Mutations in a nanobody designed against phosphoinositide-3-kinase regulatory subunit 4

The target is phosphoinositide-3-kinase, regulatory subunit 4, from Fluviicola.

Target sequence: MTTHIQTIYTEDKTPFADTVNSWLEGLGFHVLPFQENDELTEKIDAVVIFHDNHNFDKRTAELRDLFEIHQAPIHKIDLSGTMNVALSHLSLFFDRTKCKDVLFIGSEGIKDHPKMDFFKEKWNL

Starting nanobody, numbered sequentially along the chain: QVQLQESGGGLVQPGGSLRLSCAASGTDDPLIKLGWYRQAPGKERELVASINILDNTKYAESVEGRFTISRDNVKNTLYLQMNSLKPEDTAMYYCRDLKYGSWGQGTQVTVSS

Computed backbone of the complex, before any changes:
């Protein structure tokens, strides 16, 4: 499977970022902190959101709304759903969008979600 | 460097239709997020419609129901179908790459009796 990803951003100094940064770097991605500003917000050309059954904390919902206004394609990964489907849909999303600069976000509770480790172990490019 | 070229403008009577095109060149990949803007004489440039590579669309209230934005990712071309045109739609229309902020040169649309 081929991707065009050049940089993955995670929200600076958050528990979610702590959970995923080393994983994504271990897959070979360049991972940089996202600190919200107009230039970086426009540069993001896809957003991936991890959630449990549509439960978004306030900050995650605010970022979702911001990037909808900016027309960044958004893909939501529901950790309450079927993991084989979630794995294939993420890969398809990257193939469809050809995105280069991607923001990964998730609510605080996602870092401890039992399926998060399962997702990290099984998803590869 | 992405280059954007608009076409399809012209003179049309009220109630008429026009279809604008914006061809993108300088890249082999489809552009992820694109928009149409317009600028009437003496006014600021305003967003008319936007679309992303997944075909999510947004419209200004003044054109919703009359204009349709679409894209062809194979041809790397953005379209604006304008129906039920009014004199208030008279403006220079611009295509924009929403990630990098690149603009086309514009195409004039004039709606007059």
């Amino acid at each position: 499977m081929t991707t065009h990803i050049q940089t993955i951003y995670t929200e600076d100094k958050t528990p979610f970022a702590d959970t995923v940064n080393s994983w994504l770097e271990g897959l070979g991605f360049h991972v940089l902190p996202f600190q919200e500003n107009d230039e970086l917000t426009e540069k993001i050309d896809a957003v991936v959101i991890f959630h449990d059954n549509h439960n978004f904390d306030k900050r995650t919902a605010e970022l979702r709304d911001l990037f909808e206004i900016h027309q960044a394609p958004i893909h939501k990964i529901d950790l309450s759903g079927t993991m084989n489907v979630a794995l294939s849909h993420l890969s398809l999303f990257f193939d469809r969008t050809k995105c280069k600069d991607v923001l990964f976000i998730g609510s605080e509770g996602i870092k401890d979600h039992p399926k998060m480790d399962f997702f990290k172990e099984k998803w590869n490019l | 460097q992405v280059q954007l070229q608009e076409s399809g403008g012209g003179l049309v009577q009220p109630g008429g239709s026009l279809r604008l095109s914006c061809a993108a060149s300088g890249t082999d990949d489809p552009l992820i997020k694109l928009g149409w803007y317009r600028q009437a004489p003496g006014k600021e440039r305003e967003l008319v419609a936007s679309i992303n590579i997944l075909d999510n669309t947004k419209y200004a209230e003044s054109v919703e129901g009359r204009f349709t934005i679409s894209r062809d990712n194979v041809k790397n071309t953005l379209y604006l179908q304008m129906n039920s045109l009014k004199p208030e739609d008279t403006a220079m229309y611009y295509c924009r790459d929403l990630k990098y902020g690149s603009w086309g040169q514009g195409t004039q649309v004039t709606v007059s009796s």

All structures and outcomes described here are computational predictions, and none has been confirmed by experiment.

The first variant carries the binder mutations Ile32Arg in CDR1 and Thr57Gln in CDR2, and it is favored by the calculation. Ile32 rests against target Asp45, Pro73 and Cys99, whereas Arg32 forms a salt bridge with Asp45 and a hydrogen bond to the backbone of target Lys98. Pairing with the acid plausibly outweighs the nearby positive charge of target Lys100. Binder position 57 only grazes target Gln71 before and after, so the contacts point toward the arginine, although the mutations are not separated. Both enter the baseline.

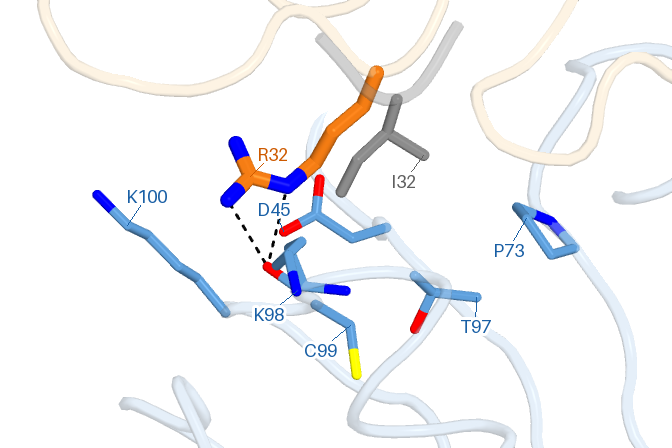
Ile32Arg near target Asp45, Pro73, Lys98 and Lys100, with the old side chain in gray, the new one in orange and target residues in blue. Throughout, dashed lines are the polar contacts of just the one model drawn; the text goes by what most predictions agree on, which may be fewer bonds.

Combining Lys33Arg in CDR1 with Leu98Phe in CDR3 is about neutral in the calculation. Arg33 keeps the lysine's hydrogen bonds to the backbone of target Glu42 and Ile44 and also reaches that of His70. Phe98 lies against target Gln71, where the leucine only skimmed Glu42. Binder Arg32, however, loses its salt bridge to target Asp45, which may cancel these gains. The baseline is unchanged.

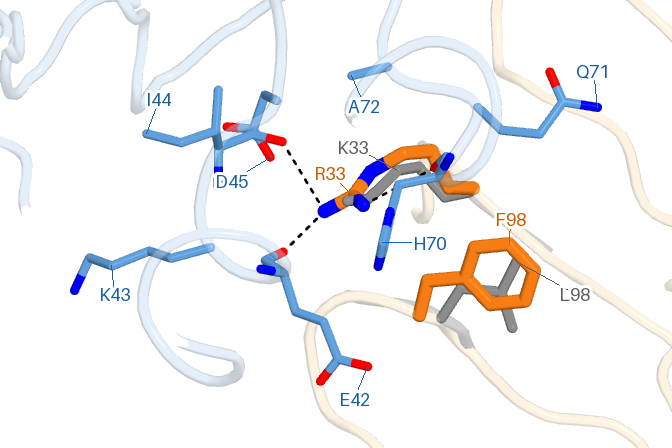
Lys33Arg and Leu98Phe with target Glu42, Ile44, His70 and Gln71.

The CDR2 mutations Asn52Arg and Leu54Val are together strongly disfavored. Asn52 hydrogen bonds to the backbone and side chain of target Gln71, and Leu54 sits against target Pro73, Arg96 and Thr97. The longer Arg52 reaches the target backbone at Ile44, His70 and Gln71, but Val54 finds no lasting contact. The nanobody shifts, and its Asp29 and Arg32 lose their salt bridges, so the new hydrogen bonds appear to come at the expense of the existing fit.

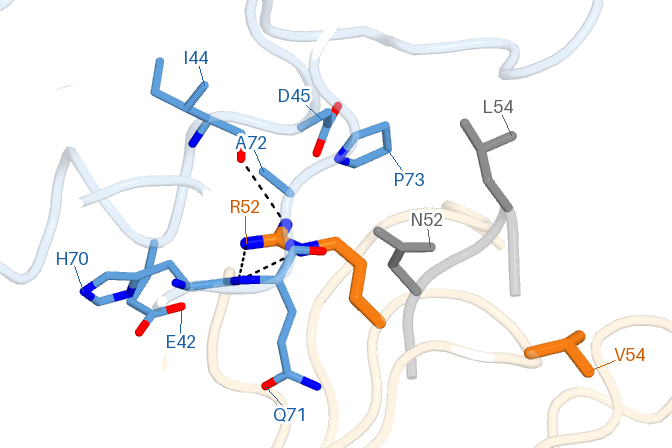
Asn52Arg and Leu54Val with target Ile44, His70, Gln71 and Pro73.

Ile53Glu with Asn56His, also in CDR2, is strongly disfavored by the calculation. In the baseline, Ile53 lies against target Thr97 and Lys98, and Asn56 hydrogen bonds to target Gln71. The variant cannot be placed reliably on the target, so its contacts are unknown. An acid may be a poor substitute for nonpolar packing even beside a lysine, or the histidine ring may not fit where the amide does.

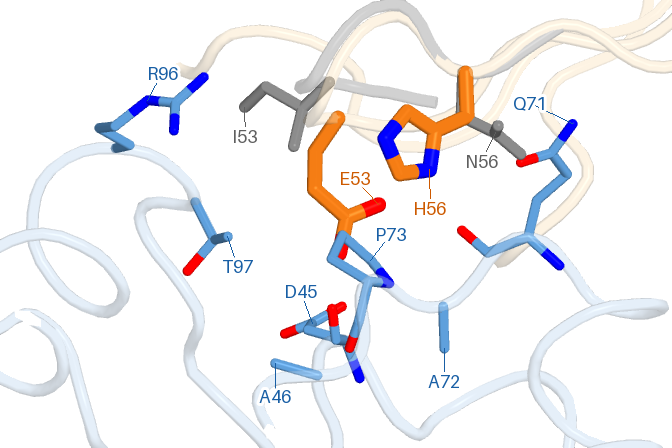
Ile53Glu and Asn56His laid onto the baseline pose, near target Gln71, Pro73, Arg96 and Thr97.

A variant with Asn52Gln and Leu54Ala is disfavored by a wide margin, and its binding mode is uncertain. Glutamine keeps the amide that Asn52 presents to target Gln71 but holds it one carbon farther out. Alanine removes most of the side chain that covers target Pro73, Arg96 and Thr97. Either misplaced hydrogen bonds or lost packing could explain the result.

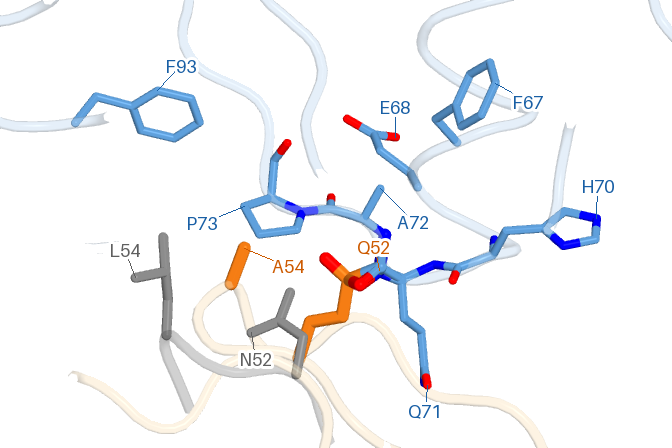
Asn52Gln and Leu54Ala with target His70, Gln71, Pro73 and Phe93.

Pairing Asn56Thr in CDR2 with Leu98Ile in CDR3 is disfavored. Thr56 retains the main-chain hydrogen bond to target Gln71 but loses the one made by the asparagine side chain, while binder position 98 stays at the fringe of target Glu42. Binder Lys33 also rearranges, trading its bonds to the backbone of target Glu42 and Ile44 for a Glu42 salt bridge and a bond to the His70 backbone. A looser hold on Gln71 is one possible cause.

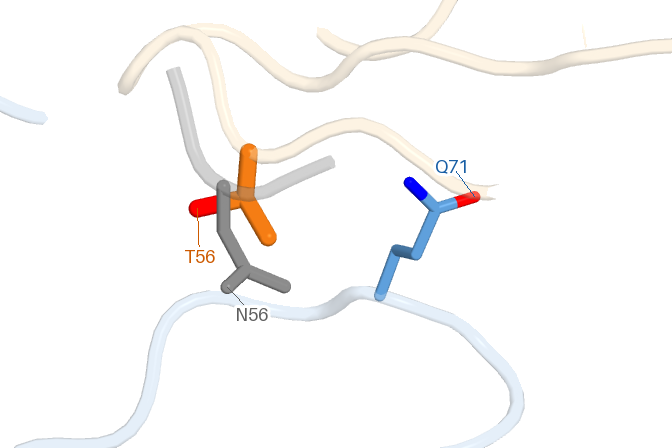
Asn56Thr beside target Gln71.

With Asp29His in CDR1 and Ile51Leu in CDR2, the design is strongly disfavored, and no dependable arrangement of the complex emerges. Histidine lacks the negative charge with which Asp29 pairs with target Lys100. Ile51 has only a glancing contact with target Gln71, but a change in its branching could disturb the neighboring loop residues.

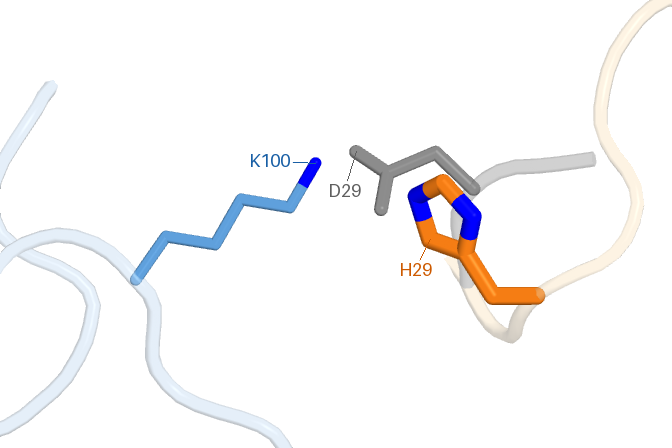
Asp29His laid onto the baseline pose, beside target Lys100.

Leu54Glu in CDR2 and Lys99Tyr in CDR3 give a variant that the calculation strongly disfavors. Glu54 still touches target Pro73 and gains a salt bridge to Arg96, but gives up the leucine's packing against Arg96 and Thr97. Lys99 forms salt bridges with target Asp45 and Asp101, whereas Tyr99 only rests on the former and hydrogen bonds to the latter. A neutral ring probably suits this acidic site less well, and the new charge pair at position 54 does not rescue the variant.

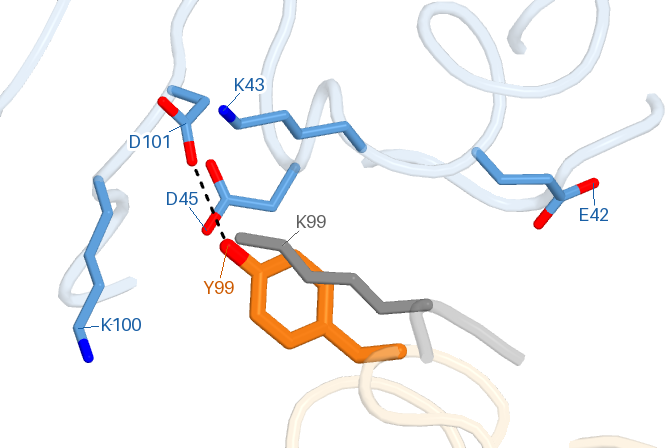
Lys99Tyr with target Lys43, Asp45 and Asp101.

When Asn52Asp accompanies Lys99Tyr, the variant is again strongly disfavored. Its position on the target is unresolved. Aspartate is about the size of asparagine but has no amide to donate a hydrogen bond to the backbone of target Gln71, and tyrosine removes the charge facing target Asp45 and Asp101. The share of each mutation is unknown.

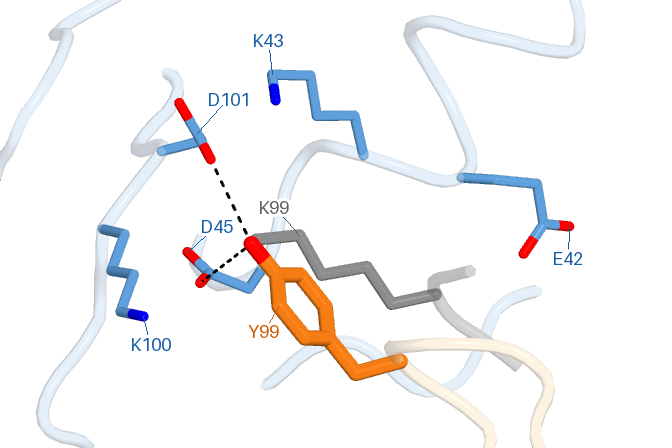
Lys99Tyr near target Glu42, Asp45, Lys100 and Asp101.

Pro30Tyr in CDR1 together with Leu98Phe in CDR3 is favored by the calculation. Tyr30 leans on target Lys98 as the proline did, and Phe98, like the leucine, hardly reaches target Glu42, so these contacts do not explain the gain. Nearby, binder Asp29 packs more closely with target Lys100, and binder Arg32 no longer lies next to that like charge, which may help. Binder Lys33 gains a salt bridge to target Glu42, but it also does so in the disfavored Asn56Thr variant. Both mutations are carried into the baseline.

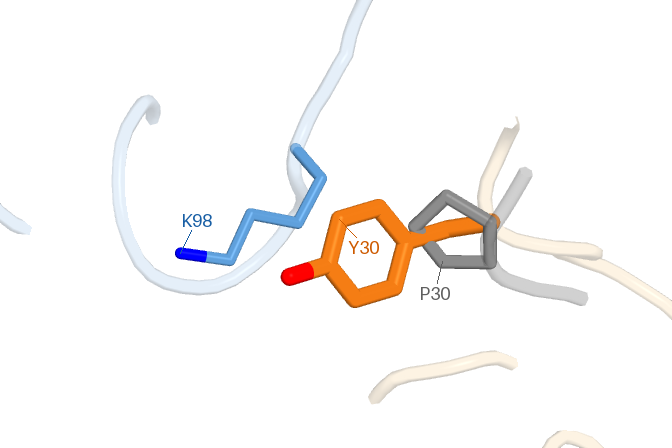
Pro30Tyr beside target Lys98.

Against this baseline, the CDR2 pair Asn52Ile and Lys58Ser is strongly disfavored and yields no trustworthy model of the complex. The isoleucine side chain cannot replace the hydrogen bond from Asn52 to the backbone of target Gln71. Lys58 reaches the target backbone at Glu68 and Ile69, near the end of a helix where exposed carbonyls suit a positive charge, and serine is probably too short to do the same.

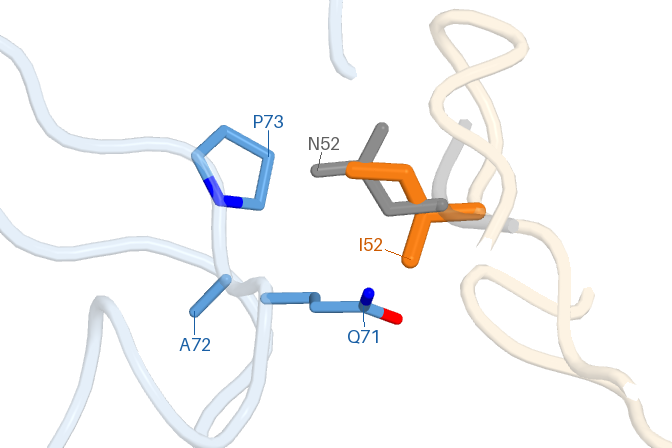
Asn52Ile with target Gln71, Ala72 and Pro73.

Introducing Asp29Thr with Lys99Tyr leaves the design heavily disfavored, with no well-defined placement. These mutations neutralize the CDR1 acid that pairs with target Lys100 and the CDR3 base that pairs with target Asp45 and Asp101. Lost charge complementarity is a reasonable inference and agrees with the earlier variants at these positions.

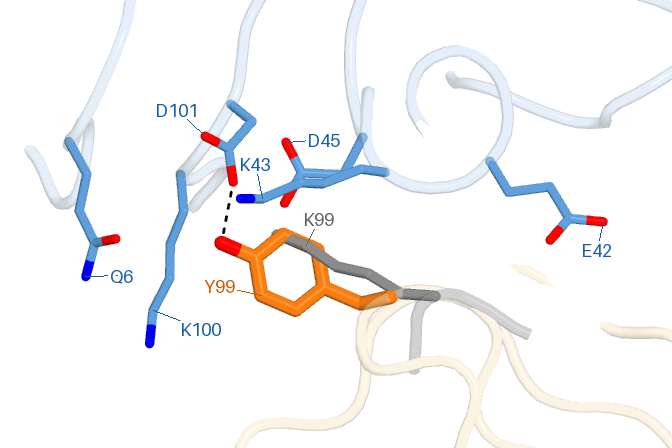
Lys99Tyr among target Lys43, Asp45, Lys100 and Asp101.

Ile51Leu and Leu54Ala, both in CDR2, are strongly disfavored in combination. The prediction does not settle on an orientation for the nanobody. Because Ile51 is marginal to the interface while Leu54 covers target Pro73, Arg96 and Thr97, the truncated leucine offers the more direct explanation. An effect of Leu51 on loop shape cannot be excluded.

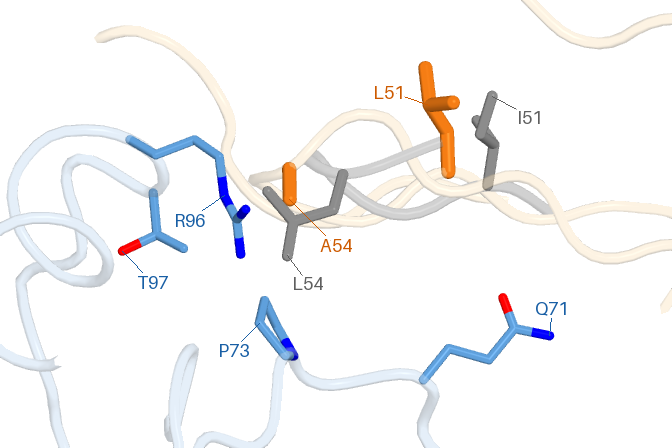
Leu54Ala and Ile51Leu with target Gln71, Pro73, Arg96 and Thr97.

Tyr30Pro and Arg32Ile restore the starting CDR1, and the calculation disfavors them. Pro30 still meets target Lys98. Ile32 touches target Asp45 and Pro73 but offers neither the salt bridge to Asp45 nor the hydrogen bond to the Lys98 backbone. Binder Lys33 also loses its salt bridge to target Glu42. The result supports Tyr30 and Arg32 as a pair without dividing the benefit between them.

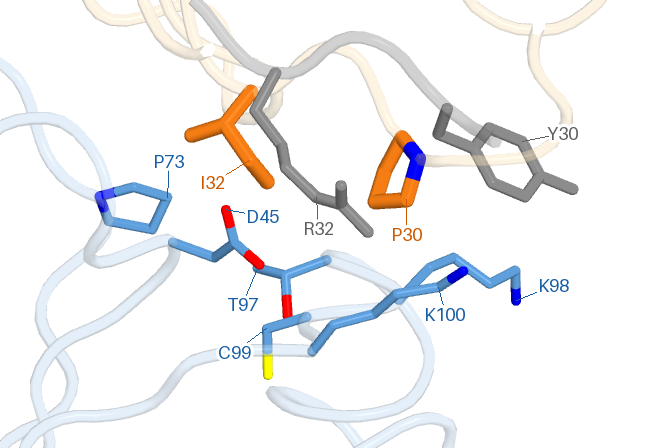
Arg32Ile and Tyr30Pro with target Asp45, Pro73 and Lys98.

At the same positions, Tyr30Arg with Arg32Gly is strongly disfavored, and the new contacts cannot be assigned with confidence. Glycine deletes the side chain that engages target Asp45 and may loosen the loop, while Arg30 would bring a positive charge toward target Lys98. The net charge of CDR1 is preserved, which suggests that charge alone is not enough without the proper placement.

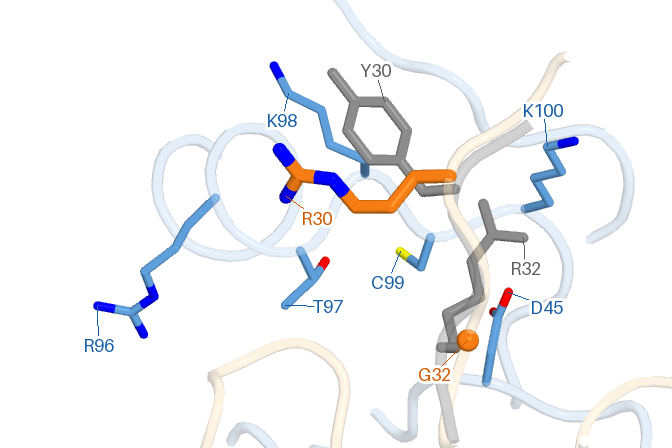
Arg32Gly and Tyr30Arg with target Asp45, Lys98 and Lys100.

The variant bearing Asp29Glu in CDR1 and Leu54Asp in CDR2 is disfavored by a large margin and has no reliable docked geometry. Glutamate keeps the charge that faces target Lys100, though with a longer reach. Aspartate puts a short, charged group where leucine lay on target Pro73, Arg96 and Thr97. A need for nonpolar bulk there would also fit the valine, alanine and glutamate variants.

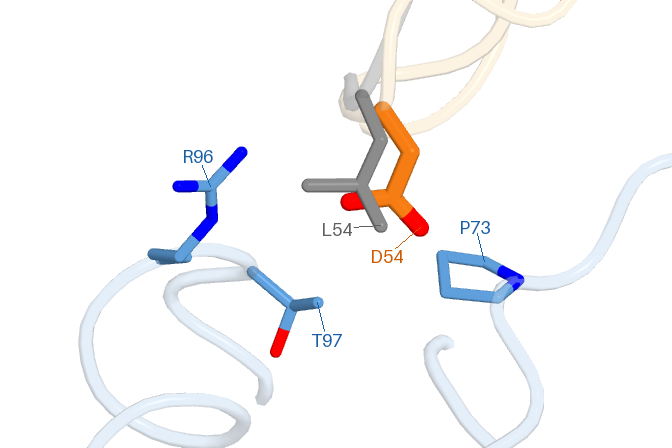
Leu54Asp laid onto the baseline pose, near target Pro73, Arg96 and Thr97.

Arg32Asn in CDR1 plus Lys58Thr in CDR2 is strongly disfavored by the calculation. Asn32 hydrogen bonds to the backbone of target Asp45 and touches Pro73, but the arginine's salt bridge and its bond to the target Lys98 backbone are gone. Thr58 stays against target Gln71 without reaching the backbone of Glu68 or Ile69. Short neutral side chains seem unable to stand in for this pair of long basic ones.

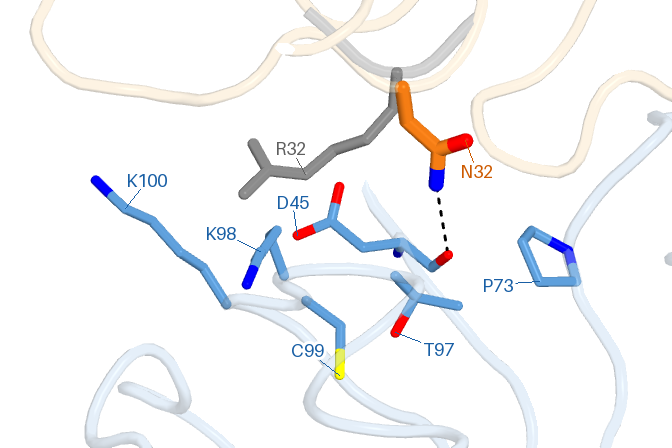
Arg32Asn with target Asp45, Pro73 and Lys98.

Arg32Val in CDR1 and Phe98Asn in CDR3 make a strongly disfavored variant whose placement is uncertain. Valine cannot form a salt bridge with target Asp45, a shortcoming shared by every other replacement for Arg32. Phe98 has little contact with target Glu42, so any cost of changing it may arise within the nanobody itself.

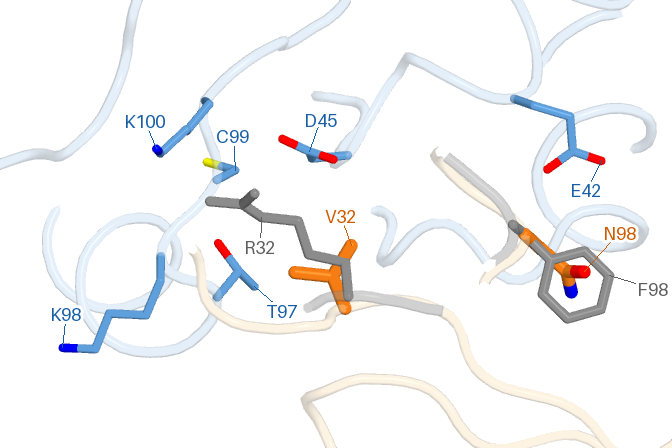
Arg32Val and Phe98Asn with target Glu42, Asp45 and Lys98.

The best design overall carries Pro30Tyr, Ile32Arg, Thr57Gln and Leu98Phe. The calculation strongly favors it over the starting nanobody, and its interface is predicted with moderate confidence.

Final sequence: QVQLQESGGGLVQPGGSLRLSCAASGTDDYLRKLGWYRQAPGKERELVASINILDNQKYAESVEGRFTISRDNVKNTLYLQMNSLKPEDTAMYYCRDFKYGSWGQGTQVTVSS

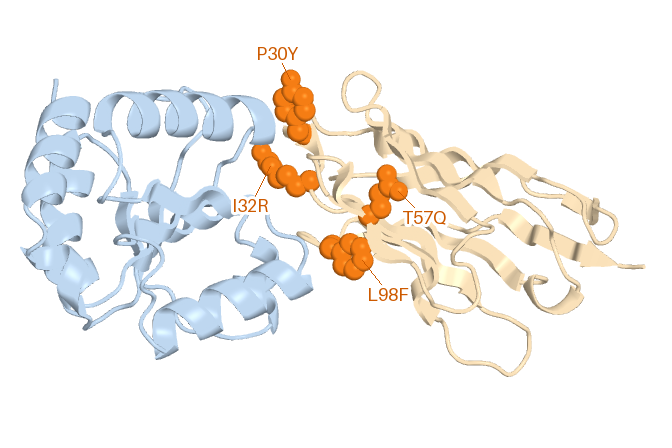
The final complex, with the target in pale blue, the binder in pale orange and the side chains that differ from the start as orange spheres.

The predictions favor a binder that matches this target's charges site by site. Binder Asp29 pairs with target Lys100, Arg32 with target Asp45, Lys33 with target Glu42, and Lys99 with target Asp45 and Asp101. In CDR2, they favor the compact polar residues Ser50, Asn52 and Asn56 hydrogen bonding to target Gln71, with a long Lys58 reaching the target backbone at Glu68 and Ile69. Nonpolar Ile53 and Leu54 cover the target patch formed by Pro73, Arg96, Thr97 and Lys98. Binder Tyr30 and Phe98 are favored jointly for reasons that remain unclear, and Gln57 has no evident role.

The predictions disfavor variants that shrink binder Leu54, place acids at 53 or 54, replace the asparagines at 52 or 56, alter Asp29, or remove the long basic side chains at 32, 58 or 99. Because every variant changes two residues, these preferences are inferences, best supported at positions 32, 52 and 54, where several different replacements agree. In general, the calculation favors keeping the charge pairs, the hydrogen bonds around target Gln71 and the nonpolar packing together over trading any of them for a new polar contact.